Designing a helical minibinder against a YfiR family protein

A protein surface that mixes apolar side chains with lysines and carboxylates poses a problem of balance. A binder gains by shielding the apolar groups from water, but it pays for any charge that it buries without a partner. The site considered here, formed from helices, strands and loops of a YfiR family protein from a Calditrichota bacterium, is a surface of this kind.

The target sequence, which may be one domain of the protein, is: MKFKNMLVTMTMLSLILSLNSPIFAQTKEAPAPIAAALLVKVIGFEKNISAGDITIYVLGSSDVAKELKKVIGQANIKAVESGNSLPSSKPTILFIADEGKLNEAVKYTQDNKILSVTNIPELVEKGATLGFGIGSDNKPKILLNINSSAKEGLDWNPAIMKVAQVIK

The starting design, a minibinder of 76 residues, is: NKRKELIDEARRDLYQLRQEVKGNPEAREYLFFIPESWFEELEEGEDEDEEIFVILIDFLRFFILFLRARIEEEQQ

Co-folded model of the target and the binder:
Amino acid sequence: MKFKNMLVTMTMLSLILSLNSPIFAQTKEAPAPIAAALLVKVIGFEKNISAGDITIYVLGSSDVAKELKKVIGQANIKAVESGNSLPSSKPTILFIADEGKLNEAVKYTQDNKILSVTNIPELVEKGATLGFGIGSDNKPKILLNINSSAKEGLDWNPAIMKVAQVIK
Amino acid sequence: NKRKELIDEARRDLYQLRQEVKGNPEAREYLFFIPESWFEELEEGEDEDEEIFVILIDFLRFFILFLRARIEEEQQ
Repeated sequence: MKFKNMLVTMTMLSLILSLNSPIFAQTKEAPAPIAAALLVKVIGFEKNISAGDITIYVLGSSDVAKELKKVIGQANIKAVESGNSLPSSKPTILFIADEGKLNEAVKYTQDNKILSVTNIPELVEKGATLGFGIGSDNKPKILLNINSSAKEGLDWNPAIMKVAQVIK
Repeated sequence: NKRKELIDEARRDLYQLRQEVKGNPEAREYLFFIPESWFEELEEGEDEDEEIFVILIDFLRFFILFLRARIEEEQQ
């Protein structure tokens, strides 16, 4: 009796958590050093951007910009700038670190064929293309929104599917 | 074989990193981002396409060495 009641209770609690806890609510923001490291390696999977010089604009985080500046010279990254509003000149990559600016940022990246990146995993579901997070197992997670990717005009090496979780 | 050698090299890099951070709890937090399951996945993927394996092992080794450099900078 008590074992069966405990099983039913755990099953109902698990169901409630599934309805109220989308998978991305369990994936935490990636710390800036981790996001920088992941970006350097993931850039190489996108065929157009990785073939040329890369400029990165960071929207809303001085910590992310600081870490990305340390990797200038890797993966063809030539410059990193940051600010609290959209850049006046087009970057190759827009790093979105401000949730409140997501909609204007993704419209900008889609209109201008710019790769959108974030270390806030929830934003990938909401239209950013590439995201970095930390799963409940402390494993770094790479998220790819294939619809947003198409709207940004990106062309990925299929091997990205081995390292990224795909979002529709 | 070559795959095992590459995996063993990555494990040695991680082992060295673990020794370097033993007295530093903040630095040890970065080690949680390199779980043992990554090595197990590479070992279990023995039949994976050689190109994909090289990409995955290169990703893992870069990540370990990047974190090592970051930790060394913070300890100065």

All structures and binding effects described here are computed predictions, and none has been measured. Each mutant is made from, and compared with, the best design so far, called the working design.

The model suggests that E41D, in the binder's third helix, leaves affinity lower than before. The mutation keeps the negative charge and shortens the side chain by one methylene. Neither the start nor the mutant can be placed reliably on the target, so no contact explains the loss.

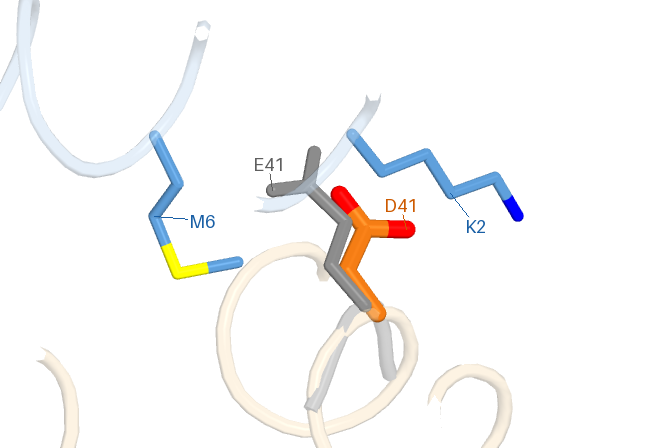
E41D is shown near target K2 and M6, with the old binder laid onto the new pose, the old side chain in gray, the new one in orange and target residues in blue. Dashes in these pictures mark polar contacts in a single prediction; only those that persist from model to model count as bonds in the text.

For P35I, E41W, F63V and F66V together, the computed outcome is negative for binding. The mutant replaces a loop proline, exchanges an acid for a bulky indole and removes two rings from the fourth helix. Its placement is also uncertain, and the effects cannot be separated.

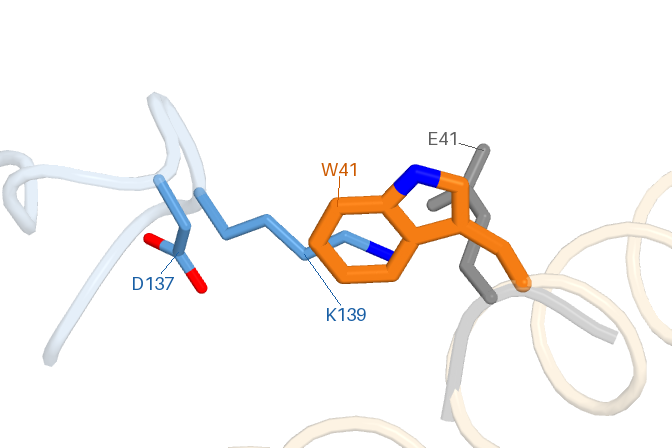
E41W is shown with target D137 and K139, the old binder overlaid on the new pose.

With F33K, D58I, F66R and E73D, predicted binding weakens. Two aromatic residues become cations, one acid becomes apolar and another is shortened. No dependable binding mode emerges from which to read a cause.

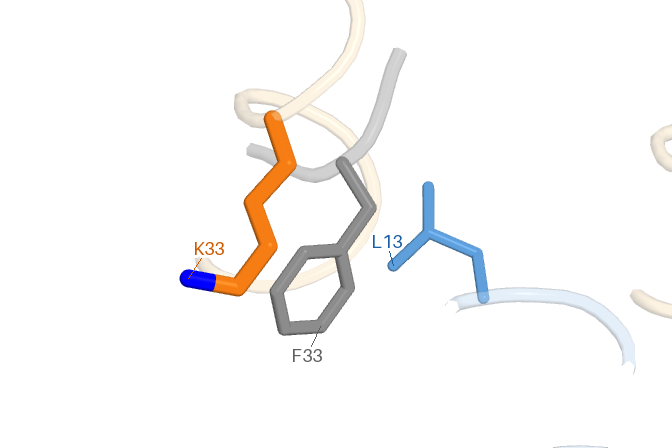
F33K is shown beside target L13, the old binder overlaid on the new pose.

Swapped into the working design alone, F66V impairs modelled binding. Valine offers less apolar surface than phenylalanine and is less suited to a helix, but without a settled pose these remain only possible reasons.

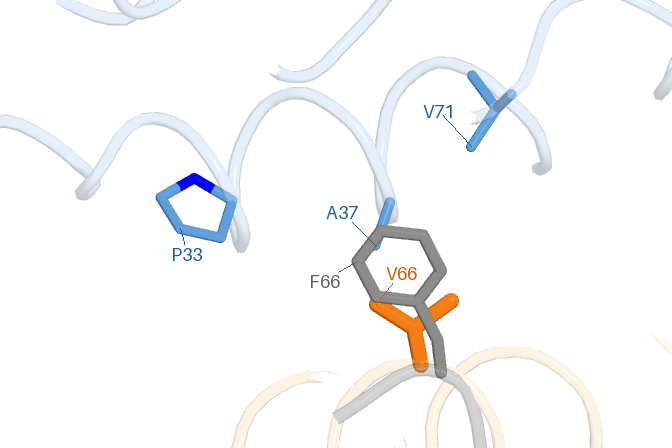
F66V is shown with target P33, A37 and V71.

In essence, F63Y and E73Q push predicted binding downward. One adds a hydroxyl to a ring in the fourth helix, and the other neutralizes an acid near that helix's end. The binder's position is still unresolved, and the start remains the working design.

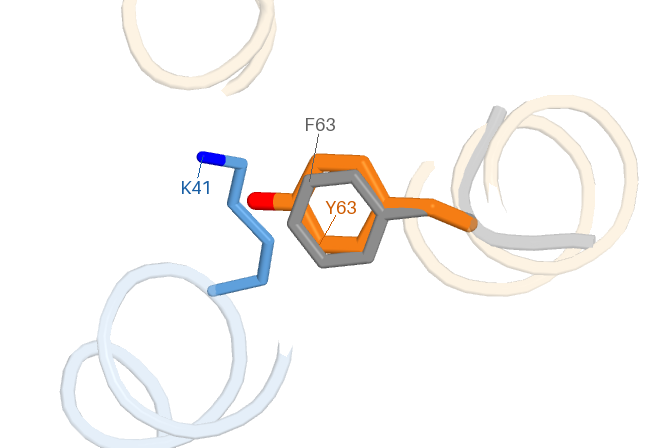
F63Y is shown beside target K41, the old binder overlaid on the new pose.

The model suggests that F33Y and R70N leave affinity higher than before. The binder now takes a defined position, with Y33 of its second helix resting against target P31, I34 and I134, and N70 of its fourth helix hydrogen bonding to target K70. Removing an arginine near that lysine may relieve repulsion, while the tyrosine ring suits an apolar patch. Neither mutation is tested alone, and both are carried forward.

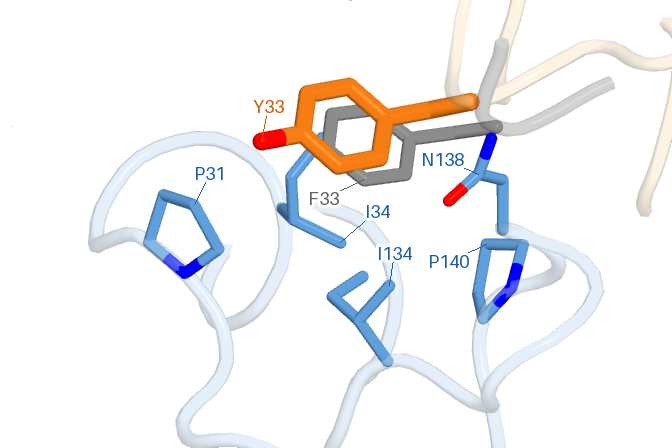
F33Y is shown among target P31, I34, I134, N138 and P140.

For L56S, the computed outcome is positive for binding. The leucine, in the fourth helix, lies against target V163, whereas the serine makes no lasting contact with the target. Giving up an apolar contact does not explain a gain, although a smaller residue might let its neighbours settle more closely. The working design takes S56.

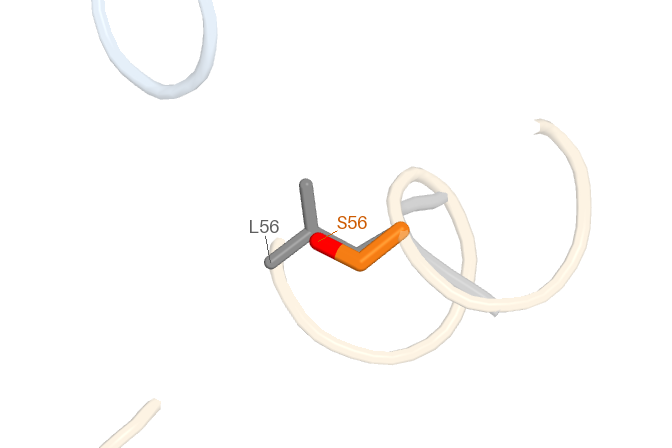
L56S is shown with the old binder overlaid on the new pose and no target residue near enough to draw.

With F32L and F62N, predicted binding weakens sharply. In the working design, F32 only grazes target N138, but F62 lies against target A37, V40 and K41. The mutant has no reliable placement. A small polar amide is probably a poor substitute for a ring on this largely apolar stretch of helix, though F32L may share the blame.

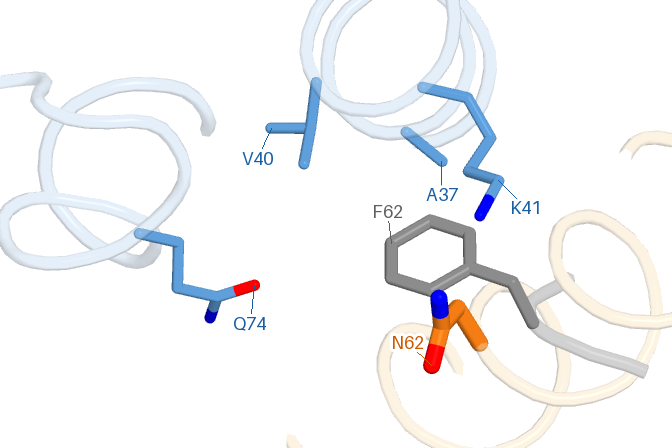
F62N is shown with target A37, V40, K41 and Q74.

Introduced into the working design, I52K greatly boosts modelled binding. Both the old and the new side chain, near the start of the fourth helix, lie against target K162, a contact that lysine can make through its methylenes despite the like charge. The new contacts arise elsewhere: binder S37 hydrogen bonds to target D137, binder D49 meets target K162, and binder E51 meets target A159. The benefit may therefore come from a change in how the binder sits. K52 is retained.

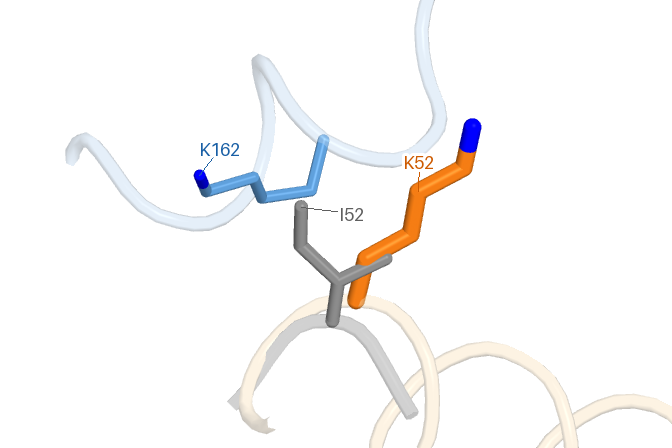
I52K is shown beside target K162.

Taken together, F32E and F62N push predicted binding steeply downward. The glancing contact of F32 with target N138 and the seating of F62 on target A37, V40 and K41 again give way to an uncertain pose. Both mutants containing N62 fare badly, whether position 32 is apolar or acidic. This points to F62, although each also lacks the ring of F32.

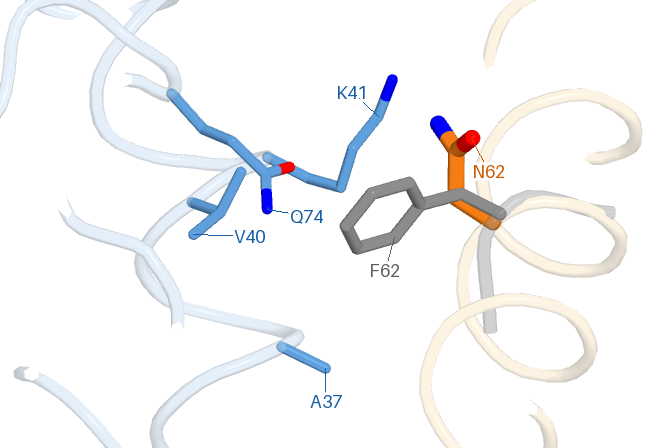
F62N is shown with target A37, V40, K41 and Q74, the mutant overlaid on the earlier design's pose.

The model suggests that W38Y, in the third helix, leaves affinity lower than before. Tyrosine touches target K139 and P140 just as tryptophan does, but binder P35 parts from target N138, and binder S37 loses its hydrogen bond to target D137. In this background the larger ring may help to position the adjoining segment. The working design is unchanged.

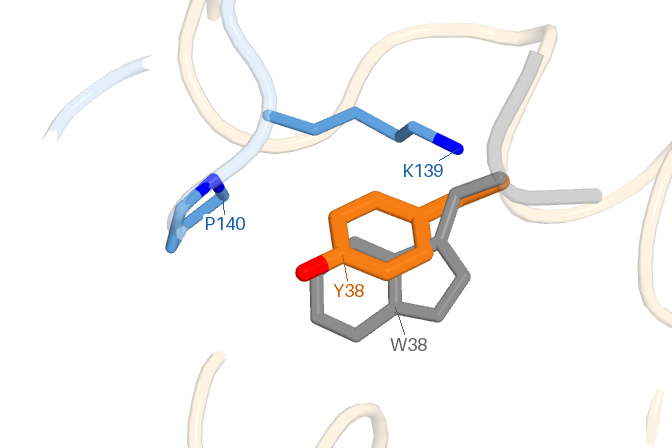
W38Y is shown with target K139 and P140.

For D49Q and E73Y, the computed outcome is strongly negative for binding. Binder D49, in the loop before the fourth helix, forms a salt bridge with target K162, and binder E73, at the far end of that helix, forms one with target K70. Neutral replacements cannot supply these charge pairs, and the mutant has no well-defined position. The acids plausibly secure opposite ends of the helix, though their separate contributions are unknown.

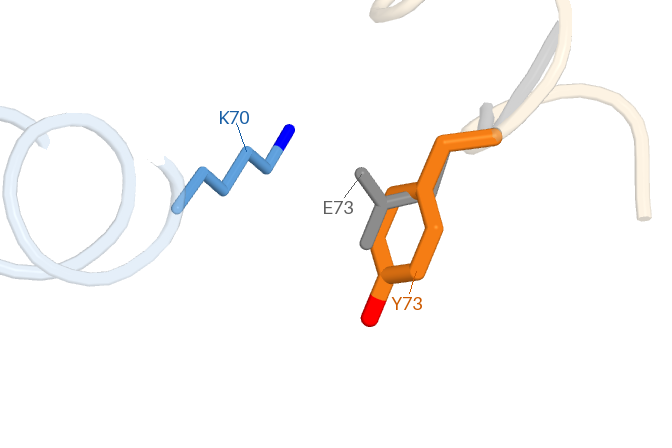
E73Y is shown beside target K70, the mutant overlaid on the earlier design's pose.

With W38Y, F63L, F66V and I71A, predicted binding improves. Y38 stays against target K139 and P140. L63 keeps its predecessor's contacts with target I34 and P140 but not A37, while V66 keeps target A37 and gives up P33 and V71. Binder position 71 has no persistent target contact before or after. Elsewhere, binder E51 gains a salt bridge with target K162, binder Y30 leaves target P33, and binder S37 loses its hydrogen bond to target D137.

All four mutations are carried forward, even though W38Y and F66V were each unfavourable alone, the latter in the starting design. Smaller apolar residues may fit better in combination, allowing the new salt bridge, but no single mutation can be credited. The value of a substitution evidently depends on the sequence around it.

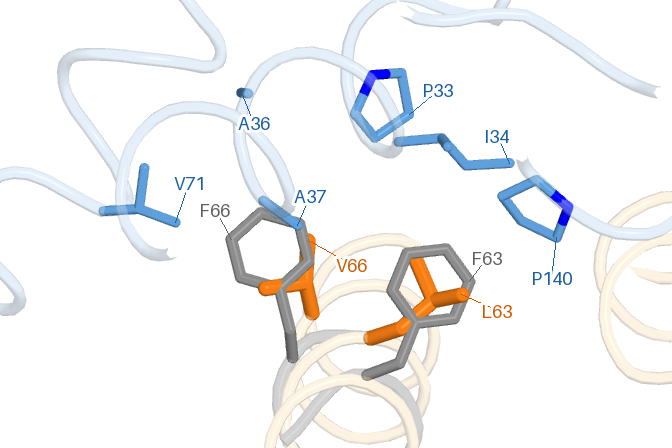
F63L and F66V are shown with target P33, I34, A36, A37, V71 and P140.

Placed in the working design, D49N, E51D, S56G and E73K severely impair modelled binding. The salt bridges from binder D49 and E51 to target K162 disappear: N49 makes no sustained contact, and the shorter D51 only brushes that lysine and no longer reaches target A159. G56 loses the serine's faint touch on target V163, and K73 sets a positive charge beside target K70 where there was a salt bridge. Binder I55 also leaves target A159, while binder Y30 gains contact with target P31 and P33, and binder Y33 with target N138. Lost charge pairing is the likeliest cause, consistent with the earlier mutant at positions 49 and 73, and the set is discarded.

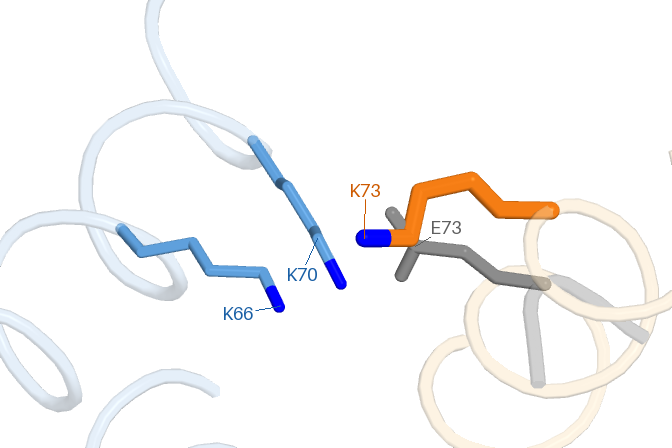
E73K is shown with target K66 and K70.

In effect, Y15E and R28E push predicted binding upward. These positions, in the first and second helices, have no stable contact with the target in either form, so the contacts do not explain the gain. A more negative binder may be drawn to the site's lysines at long range, or its own fold may benefit. Both glutamates are kept.

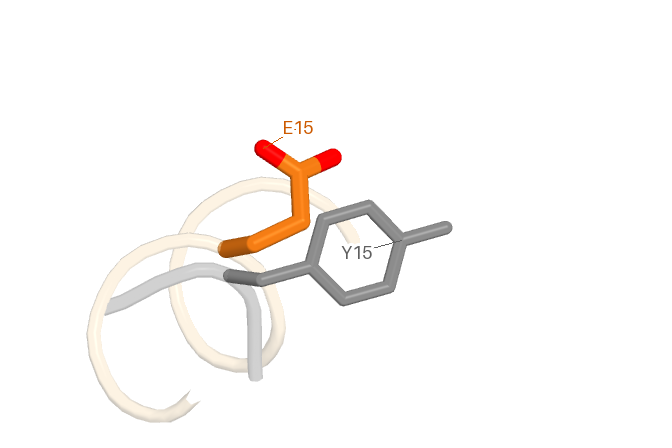
Y15E is shown with no target residue near enough to draw.

The model suggests that F59Y leaves affinity far lower than before. Binder F59, in the fourth helix, sits among target K41, V42, F45 and I142. Tyrosine keeps these neighbours, reaches target V163 and adds a hydrogen bond to the backbone of target K41. However, binder I55 loses target A159, and binder F62 loses target V71. Accommodating a hydroxyl in this apolar pocket probably costs more, in lost hydration and displaced packing, than the hydrogen bond returns. F59 stays.

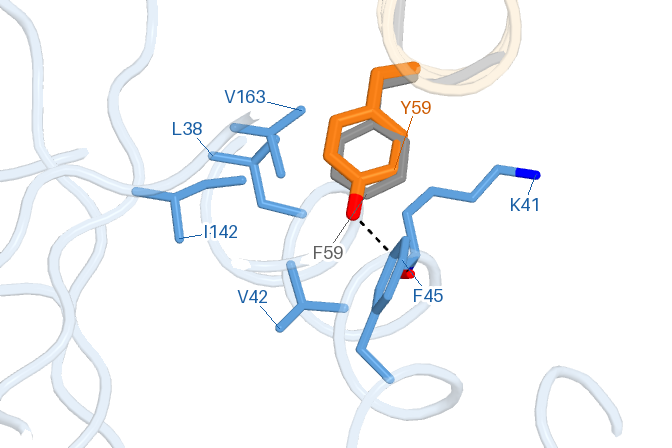
F59Y is shown among target L38, K41, V42, F45, I142 and V163.

The best design overall carries Y15E, R28E, F33Y, W38Y, I52K, L56S, F63L, F66V, R70N and I71A. It is predicted to bind far better than the start, and its interface is modelled with confidence.

Its sequence is: NKRKELIDEARRDLEQLRQEVKGNPEAEEYLFYIPESYFEELEEGEDEDEEKFVISIDFLRFLILVLRANAEEEQQ

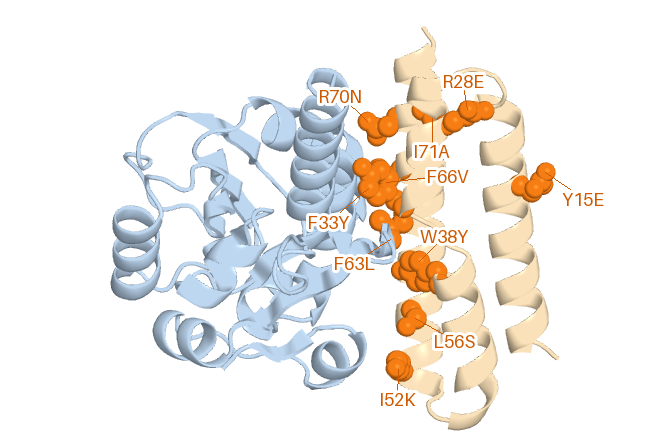
The final complex is shown with the target in pale blue, the binder in pale orange and the side chains that differ from the start as orange spheres.

The predictions favor a binder whose fourth helix presents an apolar face to this target. Phenylalanine suits position 59, against target K41, V42, F45 and I142, and appears to suit position 62, against target A37, V40 and V71. Aliphatic I55, L63, V66 and L67 complete the face. From the neighbouring helices, Y33 covers target P31, I34 and I134, and Y38 rests on target K139, though the smaller residues at 38, 63 and 66 are supported only in combination, together with A71.

Around this core, the predictions favor acids facing the target's lysines, with the best evidence for D49 and E51 at target K162 and for E73 at target K70. In the final model, binder D58 also pairs with target K41 and binder E41 with target K139, while binder N70 hydrogen bonds to target E67. Lysine is preferred to isoleucine at binder position 52, and serine to leucine at 56. The changes to avoid, by the same predictions, are a hydroxyl on the ring at 59, a small polar residue at 62, and neutralizing or reversing the acids at the ends of the fourth helix.